Engineer: The target is the archaeal sulfur reduction protein DsrE: MVIFSRGEDSHRVEEGLRLVAAMLGMDQPTTVVFVDDGRGILREGALTDELMRDYLTTVSDLAGLYALDASMGKSEMDPALDVTPVTADELAGMMVECKAVVAY

The starting antibody Fv, with its heavy chain (HC) and light chain (LC) each numbered sequentially, is: VH: QVQLQESGPGLVKPSETLSLTCSVSGASSSGYSLIWIRQPAGKGLEWIGRFFPIGVTNYNPSLRSRVTMSVDTSKNQFSLKLTSVTAADTAVYYCARYNLRLGGSSVIDYWGQGTLVTVSS VL: DIQMTQSPATLSASVGDRVSITCRASQSSDNKLAWYQQKPGKAPKLLIYKASTLQSGVPSRFSGSGSGSEFTLTISSLQPDDFAIYYCQQNYKGPITFGQGTKVEIK

This is the structural model for those sequences.
């Protein structure tokens, strides 16, 4: 599992997206979750770098994306992304099923 | 306007490797990838694989052991190789543009003309 | 893997008829469904994506509906140009899969 908890356009977001893409390219099942300020990455126009947008849309297409307690309206969310809202209980259950959890 | 053109040998012998290229011309931008699809005569469509702009490939599990896709960025050309072919691999092969910007849906918005590959002795 | 089953396999109809083609998914596909039209000797053409969104340049007589596991392509008034094979395609989970196709013929 890879968790994104920090805001847009950070060096950490880029590192996390590259890690997820590398794992998916190796056919490693990867769960991707956005929490707290990291959920801002899912907003339309949040990523200005085209390569990072291509990483995010590729990850969304291959693995899907989860958002903890998403209150963001659909009009604010990037329409290219496949995002599933989850509760804290659901996230905890998902974390127990993972071999590793990494936070960015 | 985006154009895709498949090229390669129309005839391949059994047990050999089928090799095709797709040349992409016209304005192309991020948010798109390339997809290979085939269609045996009088039959339906079968997905082969996708090549994403970030360098990730995704293959149909039924073909994964025999298929390889690559890109030559200097020539804007995408390659498909299918090993150990049989008569069942005889089909029209399409390359197509896979649009990532249409809401997380796998949408093939531009198709090449297709090229027939026949596997025969 | 999500398997797509189309019905009917062949549809015979007259110009002006309202026709419908059904695509059933073996598992829920959300709204991640596209419809394609293919004429003889030609590549497929995108008609509808996200179950109900009409592609630019496609005539308004085409419409899509459904979500989850059952989807319908409707042609409100069949035209001579609409005789073709129609395919549904999902990309929600696992391998991309197509329906087996529905041939629309003039009666």
């Amino acid at each position: 599992m890879v968790i994104f908890s920090r805001g847009e356009d950070s060096h950490r977001v880029e590192e996390g997206l590259r890690l997820v893409a590398a794992m998916l390219g190796m056919d490693q099942p990867t769960t991707v979750v956005f929490v707290d300020d990291g959920r801002g990455i899912l907003r339309e126009g949040a990523l200005t770098d085209e390569l990072m947008r291509d990483y995010l849309t590729t990850v969304s297409d291959l693995a899907g994306l989860y958002a903890l307690d998403a209150s963001m309206g659909k009009s604010e969310m990037d329409p290219a992304l496949d995002v599933t809202p989850v509760t804290a209980d659901e996230l905890a259950g998902m974390m127990v099923e993972c071999k590793a959890v990494v936070a960015y | 306007q985006v154009q895709l053109q498949e090229s390669g040998p129309g005839l391949v012998k059994p047990s050999e490797t089928l090799s095709l290229t797709c040349s992409v011309s016209g304005a192309s931008s991020s948010g798109y990838s390339l997809i290979w699809i085939r269609q045996p005569a009088g039959k339906g469509l079968e997905w082969i694989g996708r090549f994403f702009p970030i360098g990730v490939t995704n293959y149909n599990p039924s073909l994964r052991s025999r298929v390889t896709m690559s890109v030559d960025t200097s020539k804007n050309q995408f390659s498909l190789k299918l090993t150990s072919v049989t008569a069942a691999d005889t089909a029209v092969y399409y390359c197509a543009r896979y649009n990532l910007r249409l809401g997380g849906s796998s949408v093939i918005d531009y198709w090449g003309q297709g090229t027939l590959v026949t596997v025969s002795s | 893997d999500i398997q797509m089953t189309q019905s009917p396999a062949t549809l015979s109809a007259s110009v002006g008829d309202r026709v419908s083609i059904t695509c059933r998914a073996s598992q829920s596909s959300d709204n991640k469904l596209a419809w394609y039209q293919q004429k003889p000797g030609k590549a497929p053409k995108l008609l509808i994506y996200k179950a109900s969104t009409l592609q630019s340049g496609v005539p308004s007589r085409f419409s899509g509906s459904g979500s989850g596991s059952e989807f319908t392509l409707t042609i409100s008034s069949l035209q001579p140009d609409d005789f073709a094979i129609y395919y549904c395609q999902q990309n929600y989970k696992g391998p991309i899969t197509f329906g087996q196709g529905t041939k629309v013929e003039i009666k």

Analyst: All structures and outcomes here are computed predictions, with no lab measurement behind them.

Engineer: Do HC G31->N, I54->R and G104->A together make a weaker binder?

Analyst: Yes, far weaker by prediction, so the starting design stays the reference. There, HC G31 hydrogen-bonds through its backbone to target D54, HC I54 lies against target D54, Y55 and T58, and HC G104 grazes target P79 and A80. The mutant has no reliable placement. Arginine may suit that partly nonpolar patch poorly, but the three effects can't be separated.

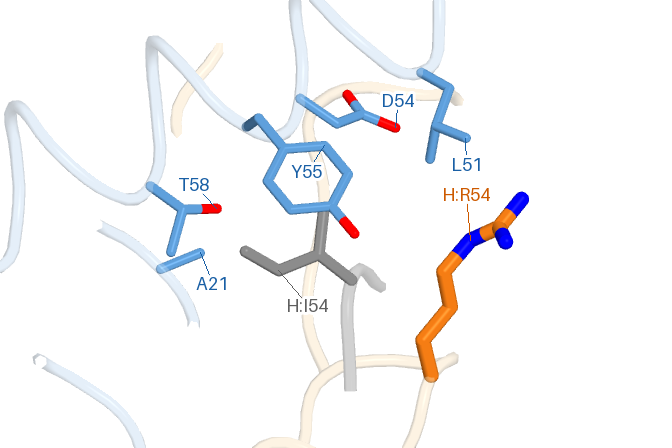
HC I54->R overlaid on the reference pose near target D54, Y55 and T58, with the old side chain gray, the new one orange and target residues blue. Here and below, any dashes link polar atoms that lie close in one sampled model; the description keeps to bonds found in a majority of the models.

Engineer: If HC F52->V were built, would it beat the reference?

Analyst: Probably not; it is predicted to fall far short. HC F52 rests across target T58, D61 and L62, and with valine the complex becomes uncertain. The smaller side chain likely cannot cover that stretch of helix.

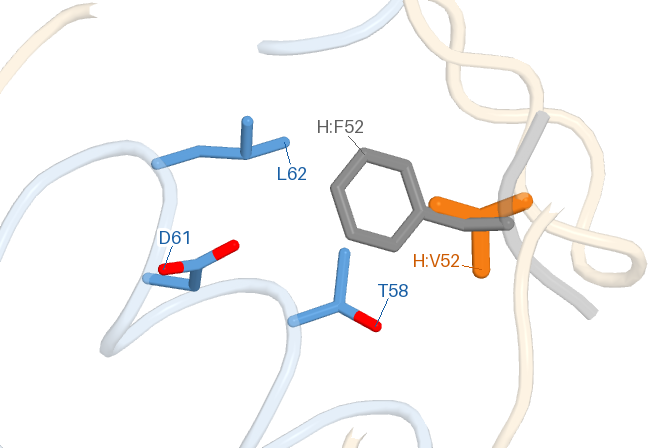
HC F52->V with target T58, D61 and L62.

Engineer: Is HC L100->G and R101->S with LC K93->I a gain in affinity?

Analyst: No, predicted affinity drops sharply. HC L100 only brushes target T57, T58 and A80, HC R101 brushes target E50 and A80, and LC K93 has no lasting contact. The mutant finds no dependable pose, which such light contacts hardly explain.

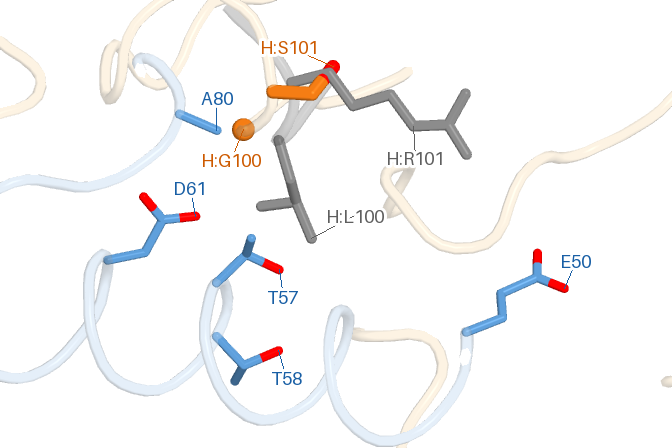
HC R101->S and L100->G with target E50, T57, T58, D61 and A80.

Engineer: Does LC L33->F reduce binding?

Analyst: No, it increases predicted binding, and this mutant becomes the reference. Neither side chain at this CDR-L1 position engages the target, but LC K93 gains a hydrogen bond to target Y66. The larger ring may act indirectly by adjusting the neighbouring loops.

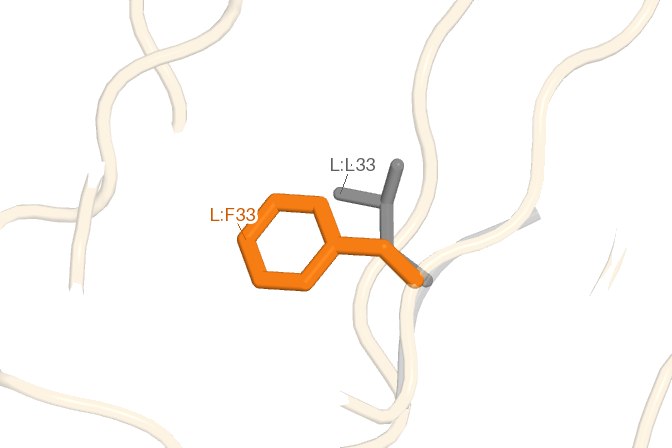
LC L33->F, with no target residue close enough to draw.

Engineer: Does HC N99->R leave the target more firmly bound?

Analyst: No, less firmly, as modelled. This CDR-H3 position makes no persistent contact before or after, yet the bond from LC K93 to target Y66 disappears. Any effect is presumably indirect.

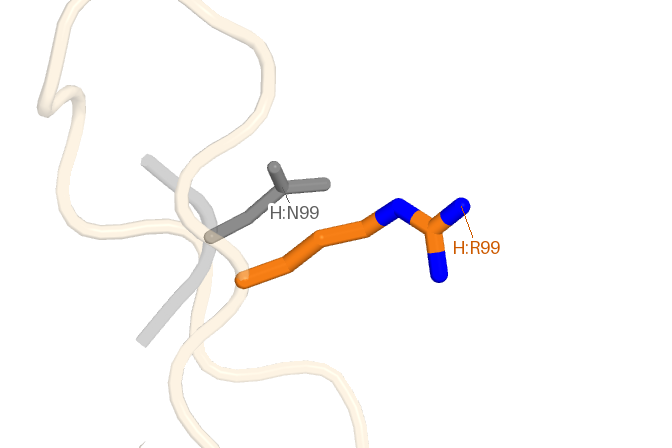
HC N99->R, with no target residue in drawing range.

Engineer: Does the HC F52->I mutant hold the target more tightly?

Analyst: Seemingly not; its predicted grip loosens greatly. The ring's contacts with target T58, D61 and L62 give way to an uncertain pose, as with valine. Hydrophobicity alone appears insufficient, and the broad, flat ring probably matters.

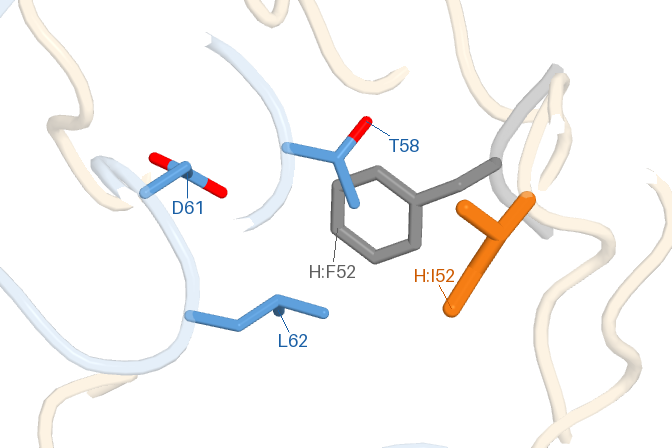
HC F52->I with target T58, D61 and L62.

Engineer: Would HC S30->A, R50->Y and L102->I weaken the binder?

Analyst: Yes, its expected binding is far weaker. In the reference, HC S30 hydrogen-bonds to target E50 and D54, HC R50 forms a salt bridge with target D61, and HC L102 skims target P79. The mutant cannot be placed with confidence. Removing a hydroxyl and a positive charge that face acids is a plausible cause, though neither is isolated.

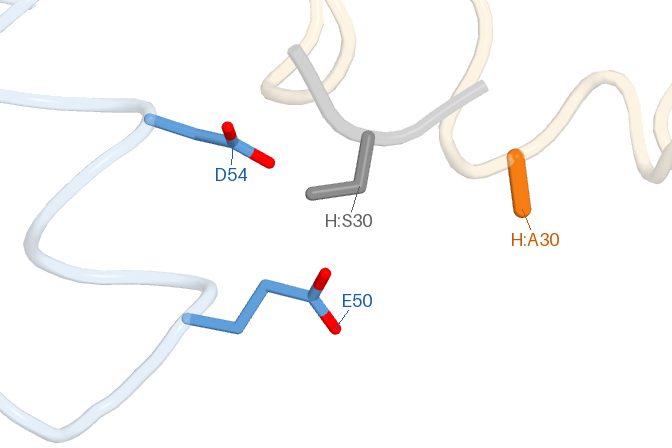
HC S30->A overlaid on the reference pose beside target E50 and D54.

Engineer: Would a mutant with HC R50->I, I54->L and L100->I outdo the reference?

Analyst: Probably not; the prediction puts it far behind, with no settled pose. Isoleucine cannot replace the salt bridge from HC R50 to target D61. The other mutations alter the branching of HC L100, against that same aspartate, and of HC I54, against target D54, Y55 and T58. The lost charge is a suspect, but shape could contribute.

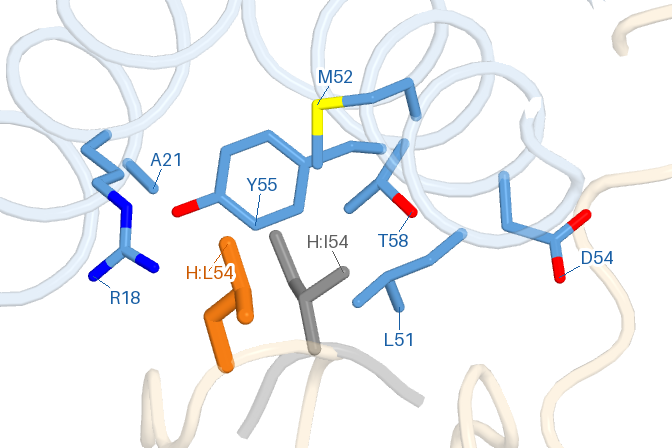
HC I54->L with target A21, L51, D54, Y55 and T58.

Engineer: Is HC G31->A an affinity-raising mutation?

Analyst: No, it lowers computed affinity. Glycine's backbone bond to target D54 is lost, and alanine makes no stable contact. HC S30 also loses its bond to target D54 and its packing against target E50. Glycine may permit a CDR-H1 shape that a methyl group disfavors.

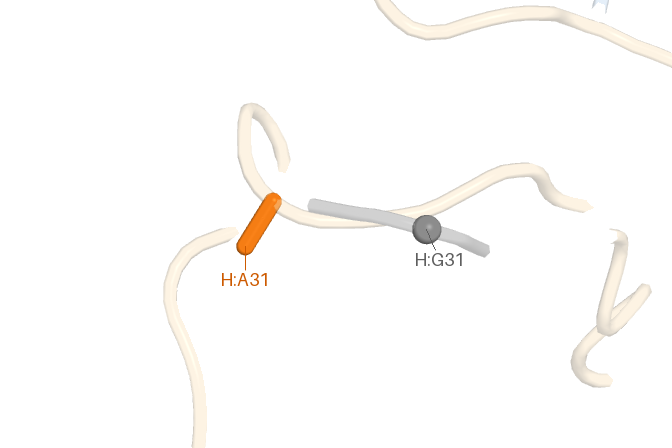
HC G31->A, with the old binder overlaid on the new pose and no target residue near enough to draw.

Engineer: Does HC L100->V cut binding?

Analyst: No, predicted binding holds about level, and the reference stays. Leucine sits against target D61, whereas the shorter valine just grazes target T57, D61 and A80. The same HC S30 and G31 contacts vanish here without evident cost, so their loss may not fully explain the alanine result.

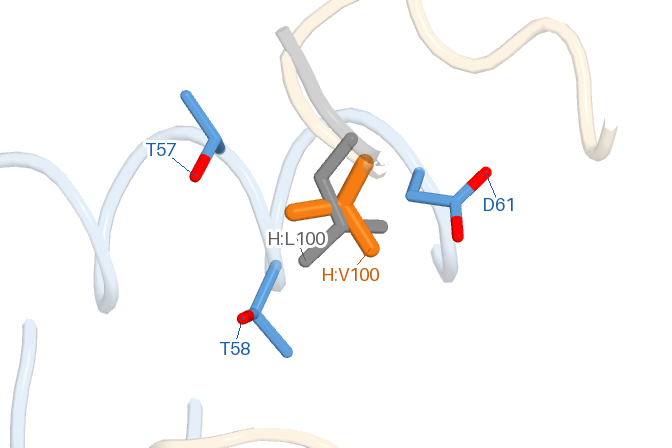
HC L100->V with target T57, T58 and D61.

Engineer: With HC I54->L, V56->A and G103->L, is the target held more firmly?

Analyst: No, much less firmly in the prediction, and the pose is unresolved. In the reference, HC I54 meets target D54, Y55 and T58, HC V56 covers target A21 and G25, and HC G103 shares a backbone hydrogen bond with target P79. Poorer CDR-H2 packing or a less flexible CDR-H3 could each be responsible.

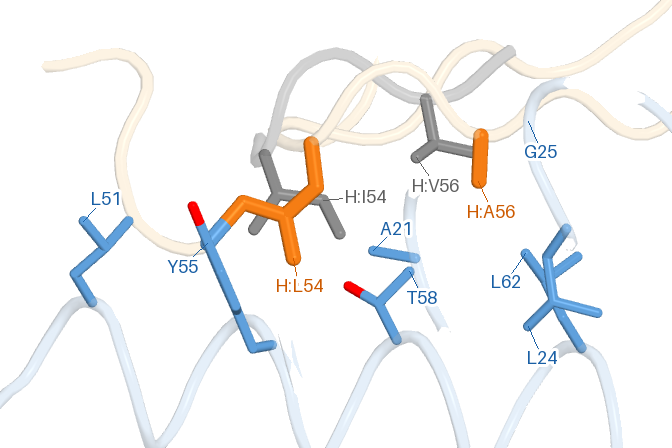
HC I54->L and V56->A with target A21, G25, Y55 and T58.

Engineer: Do HC V56->I and L100->G with LC K32->F tighten the grip?

Analyst: Seemingly not; the modelled grip loosens. HC I56 keeps valine's contacts with target A21 and G25, but HC G100 retains only glancing contact with target D61 and A80. LC K32 loses its salt bridge and packing with target D82, and the uncharged phenylalanine supplies nothing instead. The HC S30 and G31 bonds to target D54 go too, so the cause is unclear.

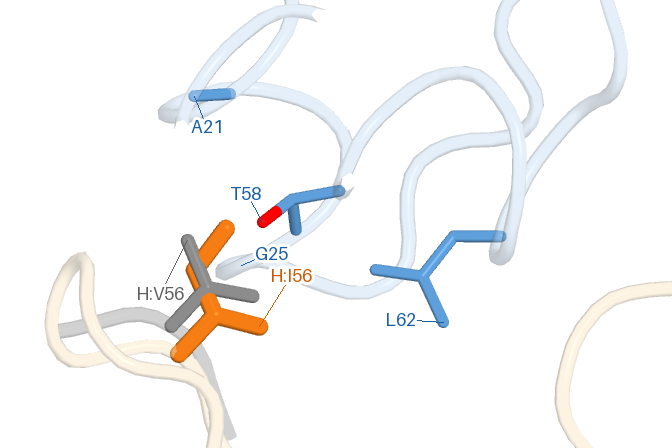
HC V56->I with target A21, G25, T58 and L62.

Engineer: Do HC G31->D, F52->V and L100->S make a weaker binder?

Analyst: Yes, a far weaker one is predicted, with no trustworthy pose. Valine at HC 52 was already very costly alone. In addition, an acid replaces the glycine bonded to target D54, inviting repulsion, and a small polar serine replaces the leucine against target D61.

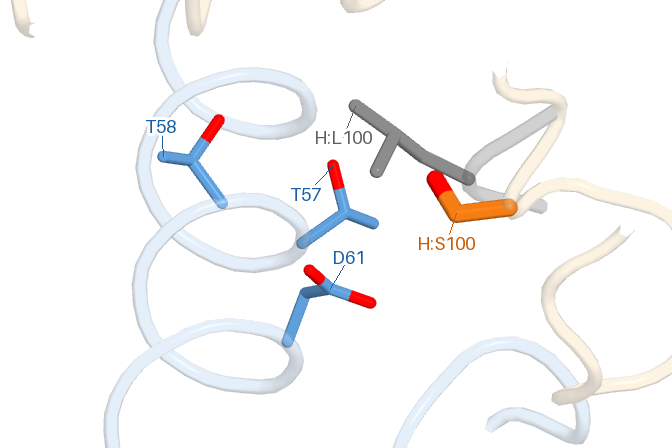
HC L100->S overlaid on the reference pose near target T57, T58 and D61.

Engineer: If HC V56->I and S105->L were combined with LC P95->R, would that beat the reference?

Analyst: Most likely, yes; predicted binding improves, and all three carry forward into the new reference. HC I56 contacts target G25 and T58, where valine met target A21 and G25. HC 105 and LC 95 have no regular contact before or after. LC K32 gains hydrogen bonds to the backbone of target S60 and D61, while LC K93 loses its bond to target Y66. Lysine suits those backbone oxygens, but no single mutation can be credited.

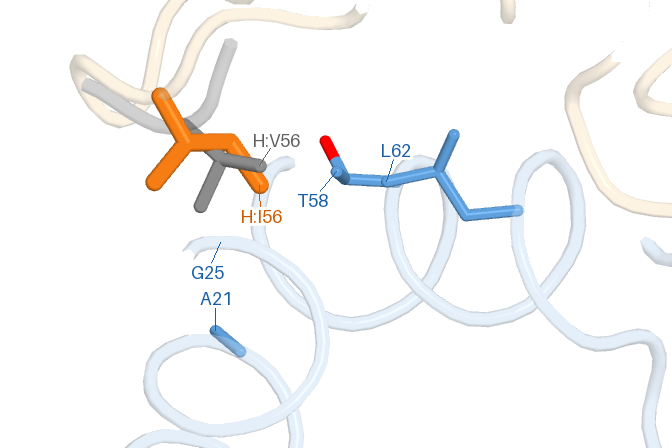
HC V56->I with target A21, G25, T58 and L62.

Engineer: Are HC F52->S and I54->M a gain in affinity?

Analyst: No, they greatly reduce predicted affinity. HC S52 just brushes target T58, where the ring covered target T58, D61 and L62. HC M54 keeps target Y55 but trades target D54 and T58 for A21, and HC I56 shifts from target G25 to A21. HC S30 loses its bond to target D54 as well. This fits a need for the ring, although methionine may share the blame.

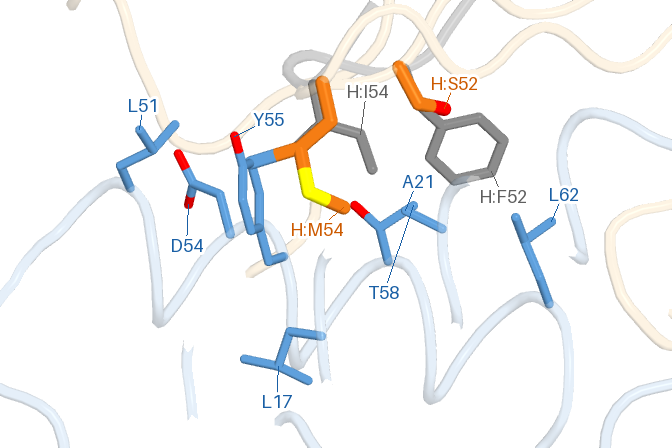
HC I54->M and F52->S with target A21, D54, Y55, T58 and L62.

Engineer: Do HC I54->L, L100->Y and G104->S reduce binding?

Analyst: Yes, modelled binding falls. HC Y100 keeps leucine's contact with target D61, adds target T57 and T58, and hydrogen-bonds to the latter. However, HC L54 loses target T58, and HC S104 gives up glycine's faint contact with target D61 and A80. HC F52 also leaves target D61, and HC G31 loses its bond to target D54. Tyrosine's gains may come at the expense of CDR-H2 packing.

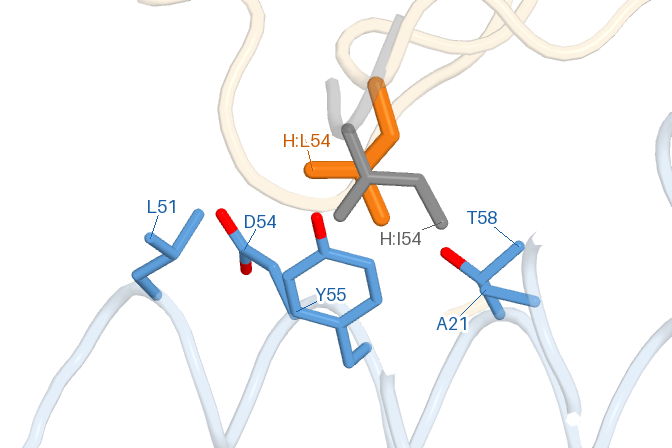
HC I54->L with target A21, L51, D54, Y55 and T58.

Engineer: Do HC S30->R, Y98->H and L100->F secure the target more firmly?

Analyst: No, about as firmly by prediction, so the reference is unchanged. HC R30 replaces serine's hydrogen bonds with salt bridges to target E50 and D54, but sits near the like-charged target R53. HC H98 skims target D61 as tyrosine did, and HC F100 adds target T57 to its contact with D61. Meanwhile, HC G31 and P53 lose their contacts with target D54. Gains and losses may cancel.

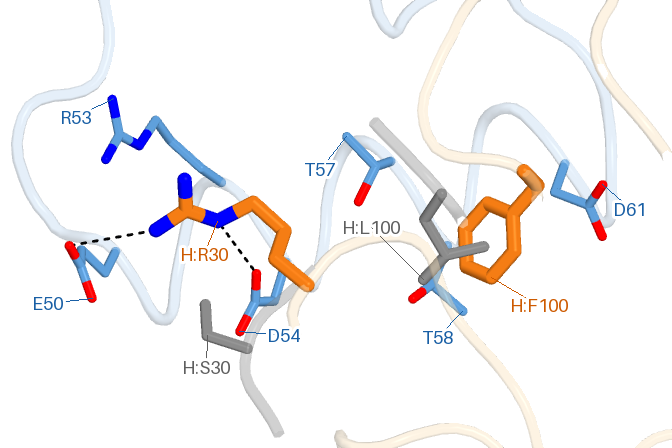
HC S30->R and L100->F with target E50, R53, D54, T57 and D61.

Engineer: Does the mutant with HC N99->R and V107->A hold on more tightly?

Analyst: Seemingly yes; its predicted grip tightens, and it becomes the reference. Neither position engages the target before or after, but HC R101 now lies against target R53 and T57, and HC L105 against target P79. CDR-H3 may be settling differently. Since HC N99->R was unfavorable alone earlier, its effect may depend on the alanine or on the intervening mutations.

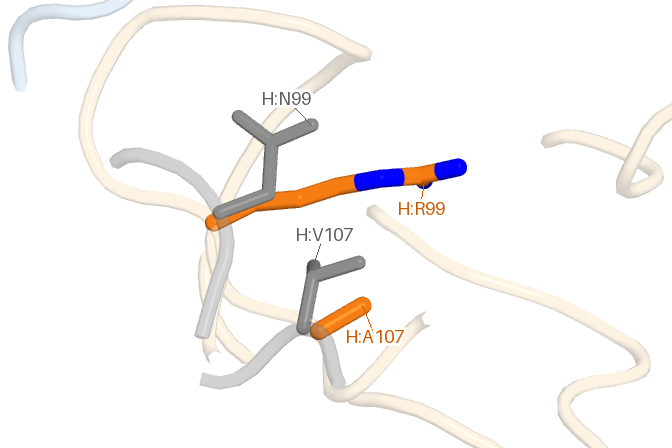
HC N99->R and V107->A, with no target residue close enough to draw.

Engineer: Which design is best overall?

Analyst: That one, predicted to bind far better than the start and with a confidently modelled interface. It carries HC V56->I, N99->R, S105->L and V107->A, plus LC L33->F and P95->R.

Its sequence is: VH: QVQLQESGPGLVKPSETLSLTCSVSGASSSGYSLIWIRQPAGKGLEWIGRFFPIGITNYNPSLRSRVTMSVDTSKNQFSLKLTSVTAADTAVYYCARYRLRLGGLSAIDYWGQGTLVTVSS VL: DIQMTQSPATLSASVGDRVSITCRASQSSDNKFAWYQQKPGKAPKLLIYKASTLQSGVPSRFSGSGSGSEFTLTISSLQPDDFAIYYCQQNYKGRITFGQGTKVEIK

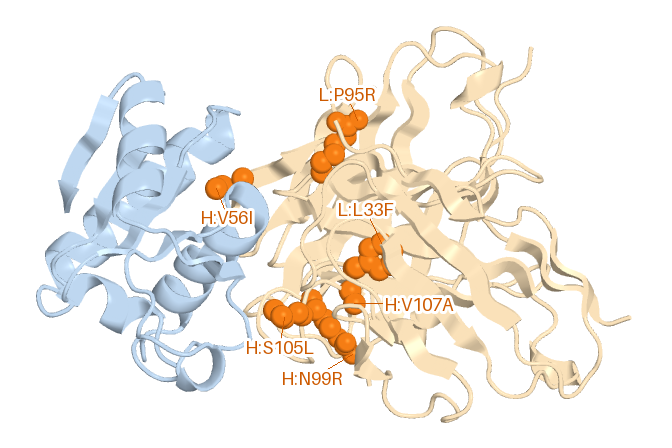
The whole final complex, with the target pale blue, the binder pale orange and side chains that differ from the start as orange spheres.

Engineer: What does this target want from a binder?

Analyst: The predictions favor nonpolar cover for the target helix from E50 to L62. The clearest requirement is the aromatic ring of HC F52 over target T58, D61 and L62. HC I54 and I56 flank it, and HC L100 and L105 extend the cover to target T57, P79 and A80. HC 100 is more forgiving, accepting valine.

Around that core, they favor positive charges and hydrogen-bond donors facing the target's acids: HC R50 and LC N91 at target D61, LC K32 at target D82, HC R101 at target E50 and D54, and HC R64 at target D27. HC S30 and G31 also bond to target D54, and glycine is preferred to alanine at HC 31. Positions without direct contact, such as LC 33, can help too.

They argue against smaller, nonaromatic side chains at HC 52. Replacing HC R50, HC I54 or LC K32 also looks risky, although those mutations appear only in combination with others.